Mutational analysis of a nanobody designed against peptide deformylase

A lone tryptophan, set in a strand next to a polar loop, was the most distinctive residue of the site examined on peptide deformylase from Chlamydiota. This enzyme removes the formyl group from the N-terminus of newly made proteins. All structures and binding changes described here were computational predictions rather than experimental observations.

Target sequence: MQATLRYYGDPILRKICRPVTVITNEIRQLTQSMIALMDKHDGVGLAAPQVGHDIRLFVLRNYIDLENDQWKLSEPRVYINPKLSFPRKKQVEEEEGCLSIPKLLYKIVRADFVVIEALDLNGNPFTEKMDGYNARVRMHENDHLNGVLFIDHLDVKTRREIKPLLKEIKKKYHLNKDIAAVKRLSLGRRS

Starting nanobody (VHH): QVQLVESGGGLVQAGGSLRLSCAASGIDLINLQVAWYRQDPGKQRALVARIPIFKSPTYDDSVKGRFTISRDNAKNTVHLQMNSLKPEDTAVYYCNAYRLRTGENYWGQGTQVTVSS

The predicted pose of the binder on its target:
Amino acid sequence: MQATLRYYGDPILRKICRPVTVITNEIRQLTQSMIALMDKHDGVGLAAPQVGHDIRLFVLRNYIDLENDQWKLSEPRVYINPKLSFPRKKQVEEEEGCLSIPKLLYKIVRADFVVIEALDLNGNPFTEKMDGYNARVRMHENDHLNGVLFIDHLDVKTRREIKPLLKEIKKKYHLNKDIAAVKRLSLGRRS
Amino acid sequence: QVQLVESGGGLVQAGGSLRLSCAASGIDLINLQVAWYRQDPGKQRALVARIPIFKSPTYDDSVKGRFTISRDNAKNTVHLQMNSLKPEDTAVYYCNAYRLRTGENYWGQGTQVTVSS
């Protein structure tokens, strides 16, 4: 099963994704491909629309805090049909980047704490409470499932400033193009 | 091939400034932790400044307020702006990139900074 990274300008990145109703072997295979693709690009999270599938699924690795302001990454985790809630109002500003918008990092204001409910690959429900960067990654990946990109959180002045970079990304990566990879991903969305 | 190449070192009088640059090829620095280290003759490499993934830069106490680390993601470069230089800043300076998932470190060849009194 192939997963090919989609870049800014691809319409799939603006879709509101559909729930997963059946966890098929194709979905398990897609998950493995997404983790491999995320790792290849040194990412910490990846959502299904970023690989051409409009389903409510993302993968991530947690940051594990080390001494001296360093991090390591956990084993990968899978989130199916996630629902987020925000019981605390504190917000923080931290840098975000996106594998689908190369070379761009900007500071984004988000909640510092999230409760997330989801299914794992076995269909078992679970709940997590997360703070800090691990909360931020979950909010970032969940935005993808709603057609929201991290640059949507920027003010008007900053959005104007990044327009040339966004045009370059469209030019460089928009090949019209990965129809074969999309066709090979049989994620139940083919009717 | 991953390659880090430093530039911008040289001889400067005390009180002067230098800007070190590190250009990366074969790897994208945006997803990595980047740092500058220094090595004094006969000593081990020591951290000067670091940009952790998605965190504010950190600095050795001896350079706080004088040095600034920054990254230019469009050019795939990292920089060290060195102001108010002192003779004790004389060292070979190394660019470092660190990949969180594997623990791999990448190093440049180093650039000499010499500060005369």

Residues were numbered sequentially along each chain, without an antibody numbering scheme. In the starting model, the tryptophan, target W71, lay against binder K55 in CDR2 and L100 in CDR3. Binder I53, F54 and L100 shared target Y63, while binder N31, L32 and R99 gathered around target D42. This design served as the first lead.

1. With Y98->H in CDR3, the nanobody was predicted to rank below the current lead as a binder. The tyrosine had only grazed target W71, yet the histidine mutant could not be placed reliably on the target. So slight a contact did not explain the loss.

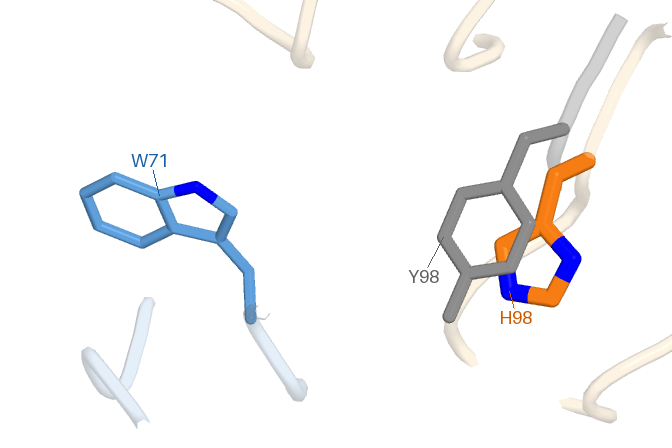
Y98->H is shown beside target W71, with the old side chain gray, the new one orange and the target residue blue. Throughout, dashed lines are the polar contacts of just the one model drawn; some don't hold up in repeat predictions, and the text doesn't count them.

2. In the model, N31->I + L32->V + I53->K appeared to compromise binding. In CDR1, N31 had hydrogen-bonded to the backbone of target H41 and, with L32, rested against target D42. In CDR2, I53 had met target Y63. No dependable pose emerged, and the blame could have lain with the missing amide, the shorter side chain or the new charge.

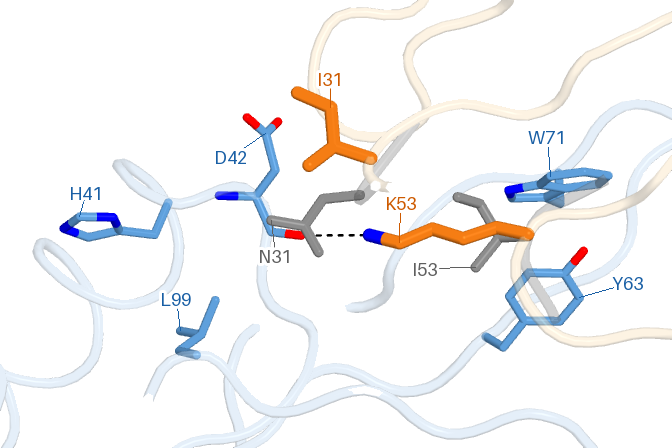
N31->I and I53->K are shown with target H41, D42, Y63, W71 and L99.

3. The F54->S + K55->R + Y98->L mutant was expected to bind far less avidly than the current lead. Binder F54 had lain against target Y63, E95, E96 and Y133, and binder K55 against target W71 and Y133. With changes in both CDR2 and CDR3, and no reliable complex to inspect, the loss could not be assigned to one mutation.

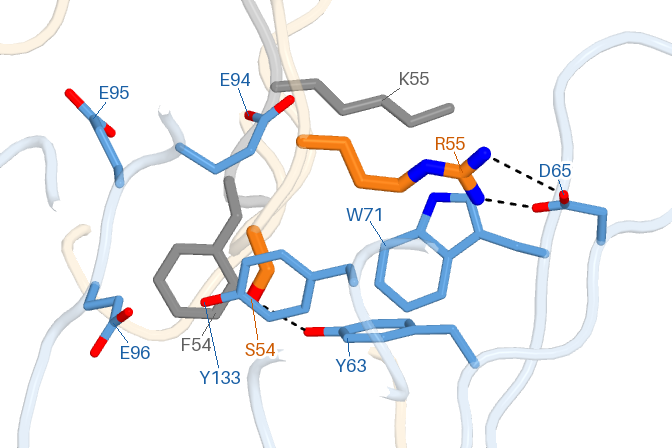
F54->S and K55->R are shown among target residues including Y63, W71 and Y133.

4. The CDR2 mutation T58->K gave a predicted gain in affinity. Threonine had scarcely reached target D69, whereas lysine lay against it and formed a salt bridge. The longer, positive side chain probably suited this acidic loop residue, although binder F54 lost contact with target E96. This mutant became the current lead.

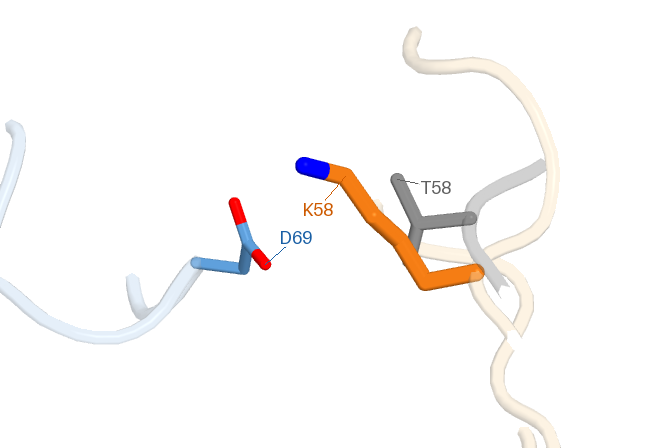
T58->K is shown with target D69.

5. Once I30->A + F54->L was introduced, the modelled interaction was undermined. In CDR1, I30 had covered target K103 and L105, but alanine only brushed L105. Leucine at binder position 54 still met target Y63 and Y133, while binder K58 lost its salt bridge. Reduced CDR1 packing was a plausible cause, though it was not tested alone.

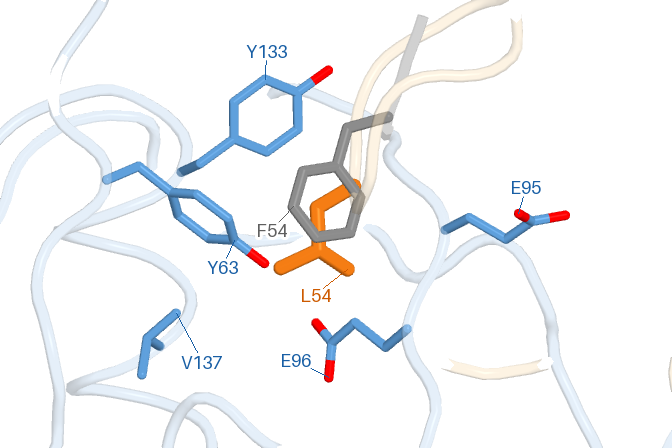
F54->L is shown with target Y63, E95, E96, Y133 and V137.

6. With R50->Y + Y98->S, predicted binding fell far below that of the current lead. R50 in CDR2 had skirted target N68, D69 and Q70, and binder Y98 had by now settled against Q70. The mutant had no trustworthy pose. Altering two neighbours of the same polar stretch may have been disruptive.

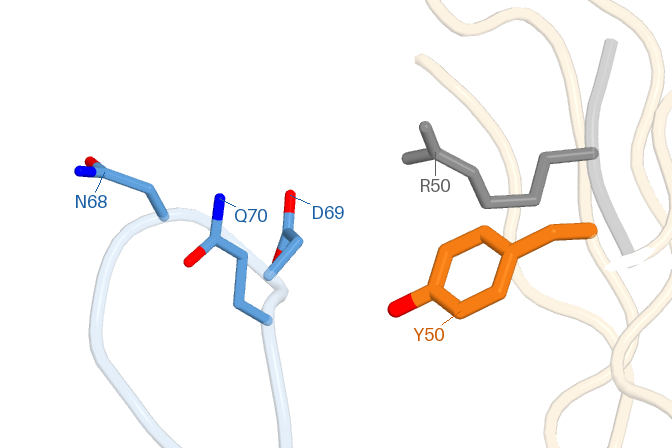
R50->Y is shown with target N68, D69 and Q70.

7. According to the calculation, I53->V appeared to weaken binding. The CDR2 isoleucine had leaned on the ring of target Y63, and the valine mutant could not be positioned with confidence. Because valine is also branched and hydrophobic but one carbon smaller, the result suggested that reach mattered here.

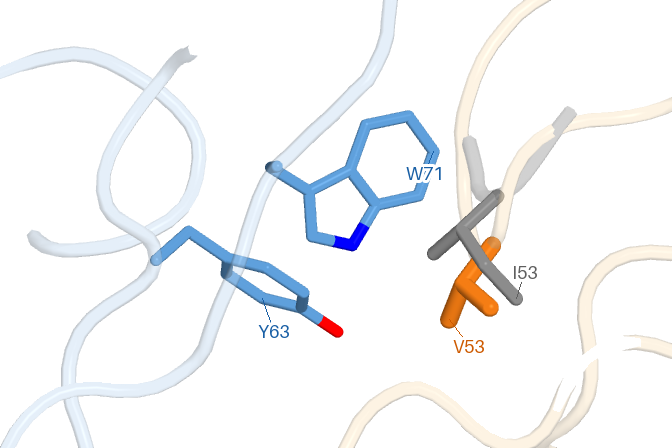
I53->V is shown with target Y63 and W71.

8. The Y98->D + L100->R mutant was predicted to bind much less avidly than the current lead. Binder Y98 had contacted target Q70, and binder L100 had nestled among target Y63, W71 and L73. A charged arginine probably suited that hydrophobic cluster poorly, but no convincing pose was obtained, and the aspartate may also have contributed.

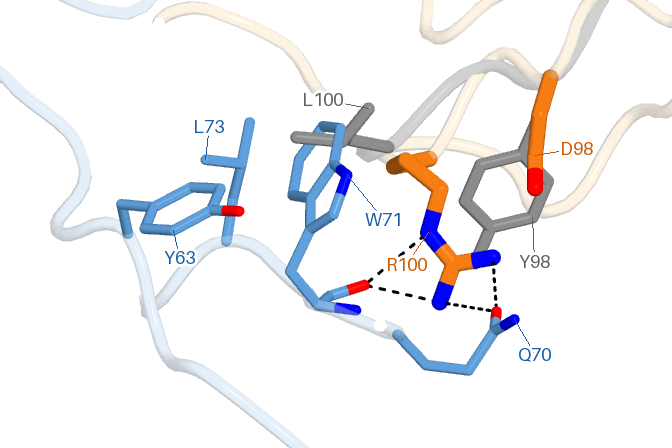
L100->R and Y98->D are shown with target Y63, Q70, W71 and L73.

9. The CDR3 mutation T102->D produced a large loss of predicted affinity. Threonine had made no persistent contact with the target, and the mutant's placement was uncertain, so contacts offered no explanation. An effect of the added charge on the loop's shape remained conjecture.

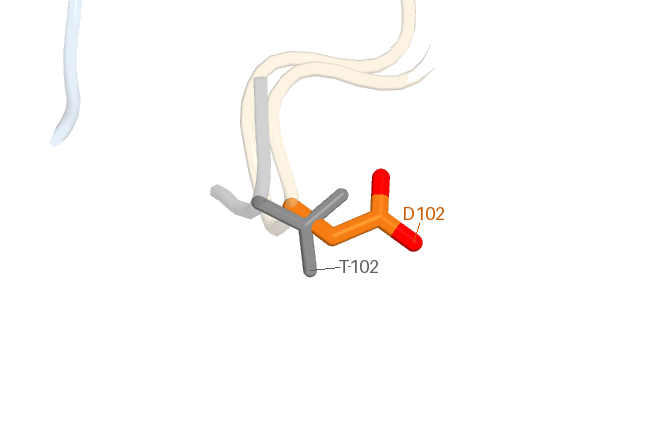
T102->D is shown with no target residue near enough to be drawn.

10. Once Q33->E + Y98->R was made, the computed interaction was strengthened. E33 in CDR1 only grazed target D69, and R98 in CDR3 exchanged the tyrosine's packing against target Q70 for a glancing contact with W71. Binder I53 lost its contact with target Y63, and binder R101 came close to the like charge of target R61. These changes did not account for the gain, but both mutations were carried forward.

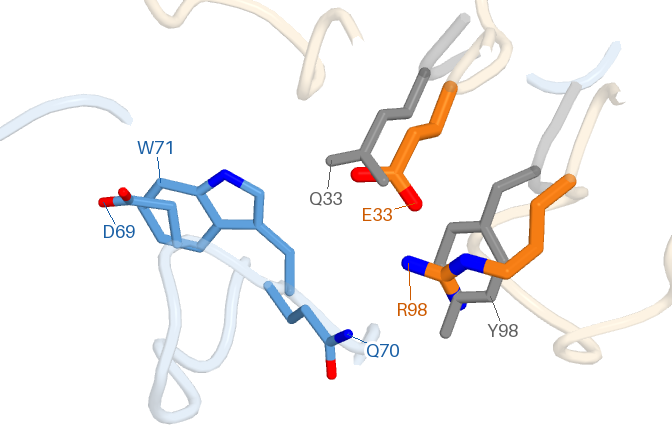
Y98->R and Q33->E are shown with target D69, Q70 and W71.

11. With K58->S + R101->L, the nanobody was predicted to rank alongside the current lead. Serine gave up the salt bridge to target D69. In CDR3, leucine lost the bridge to target D39 but removed the like charge near target R61, kept contact with both and reached target L73. Losses and gains may have cancelled, and the lead was unchanged.

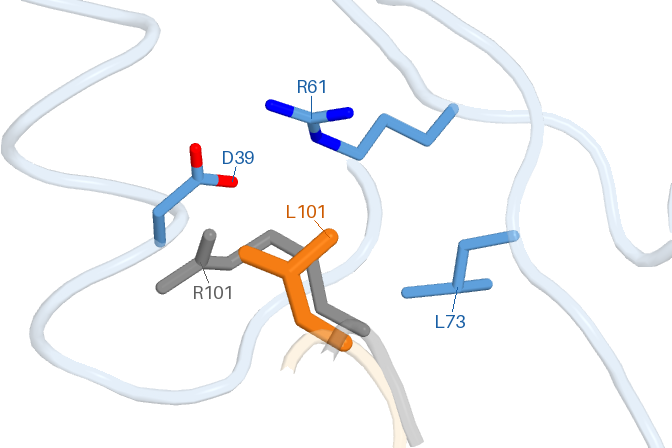
R101->L is shown with target D39, R61 and L73.

12. In the model, P52->I + R98->Y appeared neutral for binding. The CDR2 proline had rested on target D69, whereas isoleucine met target Y63 and W71 in a shifted pose, and the restored tyrosine made no lasting contact. Binder E33 and R50 gained packing against W71, while the backbone hydrogen bond of binder I53 moved from W71 to Y63. The rearrangement seemed an even trade and was not retained.

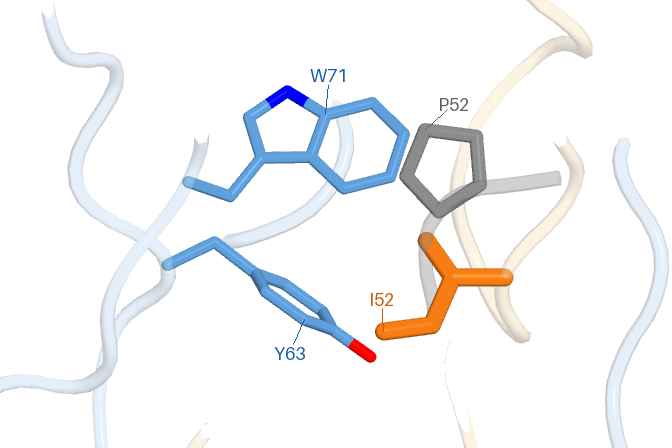
P52->I is shown with target Y63 and W71, the old binder laid onto the new pose.

13. The P52->N + G103->L + N105->D mutant was expected to bind more avidly than the current lead. The pose shifted, and L103 in CDR3 lay against target W71, where glycine had offered no steady contact. Binder N52 only brushed W71, and binder D105 had no stable partner. Binder E33 gained a hydrogen bond to W71 and binder R50 a salt bridge to target D69, although some backbone hydrogen bonds were lost. Closer engagement of the tryptophan may have helped, and all three mutations were kept.

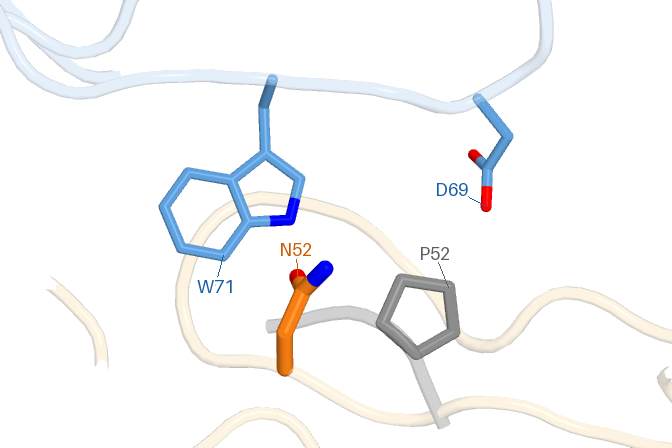
P52->N is shown with target D69 and W71.

14. The pair F54->G + L103->R gave a gain in predicted affinity. Glycine surrendered the ring's packing against target V44, Y63, W71, L73 and Y133, while arginine hydrogen-bonded to target Q70 and the backbone of W71. Binder E33 and R50 lost their recently acquired bonds and settled against Q70. The new polar contacts, a more flexible CDR2 or both may have outweighed the lost packing. This mutant became the current lead.

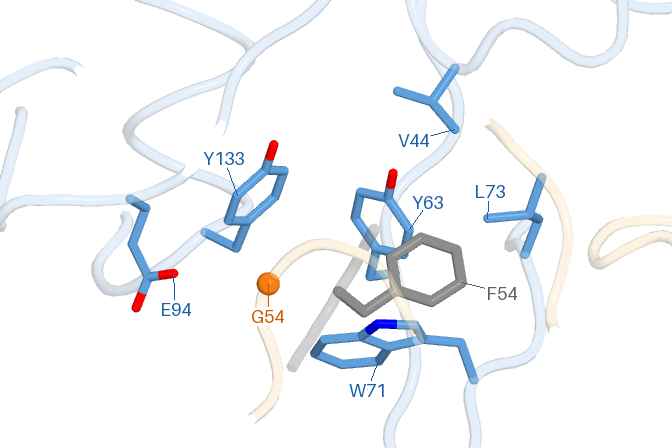
F54->G is shown with target V44, Y63, W71, L73, E94 and Y133.

15. Once I53->S + R103->Y was introduced, the predicted interaction was weakened. Serine kept the backbone hydrogen bond to target W71 but lost the isoleucine's packing against target Y63, L105 and Y133. Tyrosine still bonded to the W71 backbone, but binder positions 103 and 98 both lost their hydrogen bonds to target Q70, although binder E33 gained one. Either mutation could have been responsible.

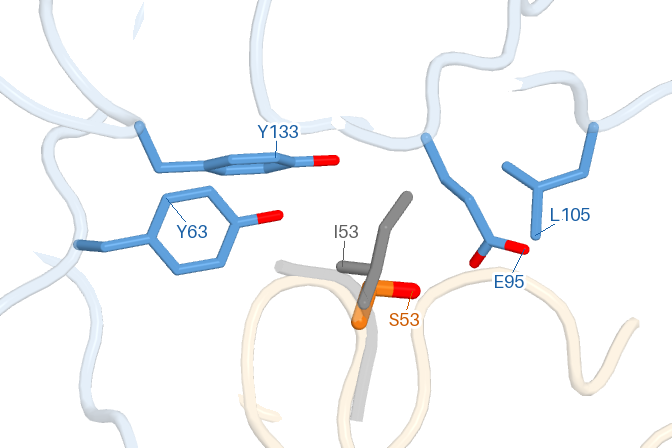
I53->S is shown with target Y63, E95, L105 and Y133.

16. With I53->H alone, the nanobody ranked far below the current lead in predicted binding. Histidine retained contact with target L105 but lost target Y63 and Y133 and the backbone hydrogen bond to W71. Binder E33, R50 and N52 also lost contacts with target Q70 or D69. A flat, polar ring apparently fitted poorly where an aliphatic side chain had sat.

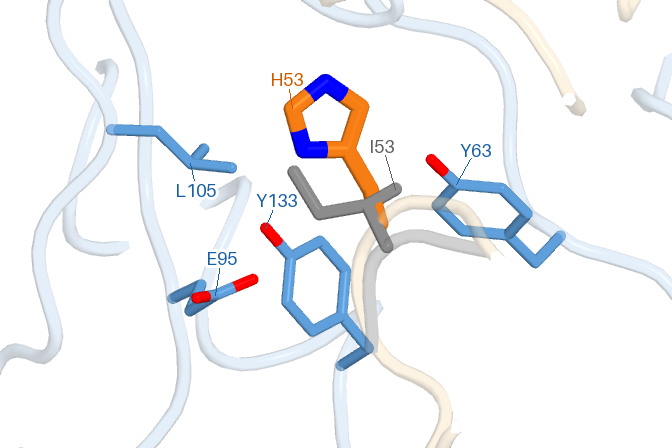
I53->H is shown with target Y63, E95, L105 and Y133.

17. By calculation, I30->F + K55->R appeared to compromise binding. Phenylalanine kept the CDR1 contacts with target K103 and L105 and added P102. Arginine preserved the CDR2 salt bridge to target D65 and the contact with W71, but left target D69 and Q70 for Y63. Binder E33 and R50 also withdrew from Q70, so a looser hold on that stretch may have caused the loss.

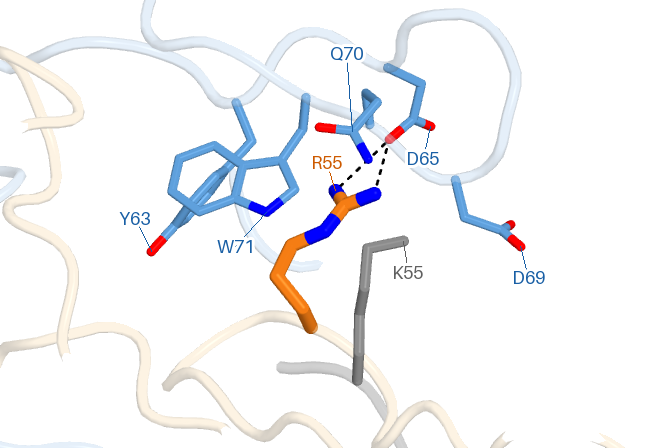
K55->R is shown with target Y63, D65, D69, Q70 and W71.

18. The K58->Q mutant was expected to bind about as well as the current lead. By this stage the CDR2 lysine rested on target N68 without its earlier salt bridge, and glutamine lightly touched target N68 and D69. The charge probably mattered less in this pose, and the lysine was retained.

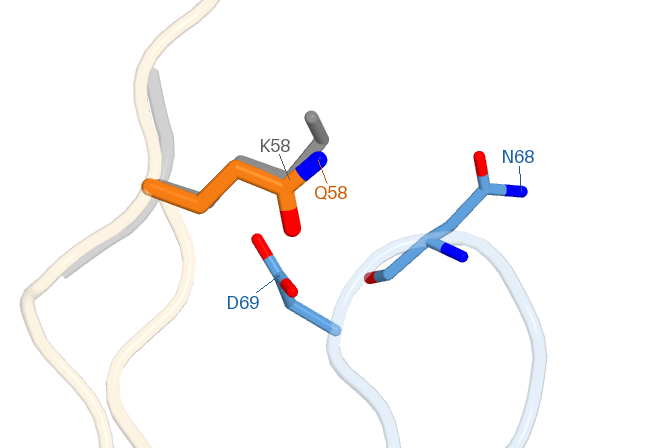
K58->Q is shown with target N68 and D69.

The best design overall was mutant 14, which differed from the start by Q33->E + P52->N + F54->G + T58->K + Y98->R + G103->R + N105->D. Its predicted binding was far better than that of the starting nanobody, and its interface was modelled with confidence.

Final sequence: QVQLVESGGGLVQAGGSLRLSCAASGIDLINLEVAWYRQDPGKQRALVARINIGKSPKYDDSVKGRFTISRDNAKNTVHLQMNSLKPEDTAVYYCNARRLRTREDYWGQGTQVTVSS

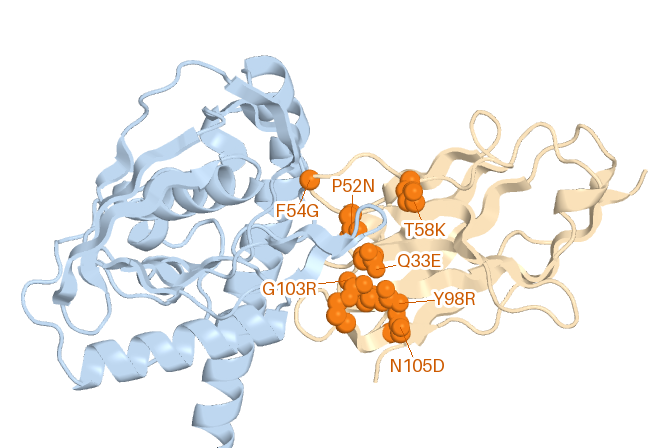
The whole final complex is shown with the target pale blue, the binder pale orange and the side chains that differ from the start as orange spheres.

Taken together, the predictions favored aliphatic side chains against the target's aromatic patch, surrounded by polar contacts. Binder I53 lay against target Y63, L105 and Y133, and binder L100 against target Y63, W71 and L73. The case for isoleucine at 53 was the firmest, since valine and histidine each lowered predicted binding on their own. A large ring at binder position 54 was dispensable, at least when arginine arrived at 103.

Along the target stretch from D65 to W71, the favored design offered hydrogen-bond donors, most of them long and positive: R50, N52, K55, R98 and R103. Most were untested individually. Lysine at binder position 58 helped when it could pair with target D69, but glutamine later served about as well. At the periphery, binder I30 covered target K103 and L105, and binder R99 and R101 paired with target D42 and D39, respectively.

The predictions disfavored a smaller or polar residue at binder position 53, histidine at 98 and aspartate at 102. On the weaker evidence of combined mutations, they also argued against placing a charge at 100, trimming I30 or loosening the contacts around target Q70.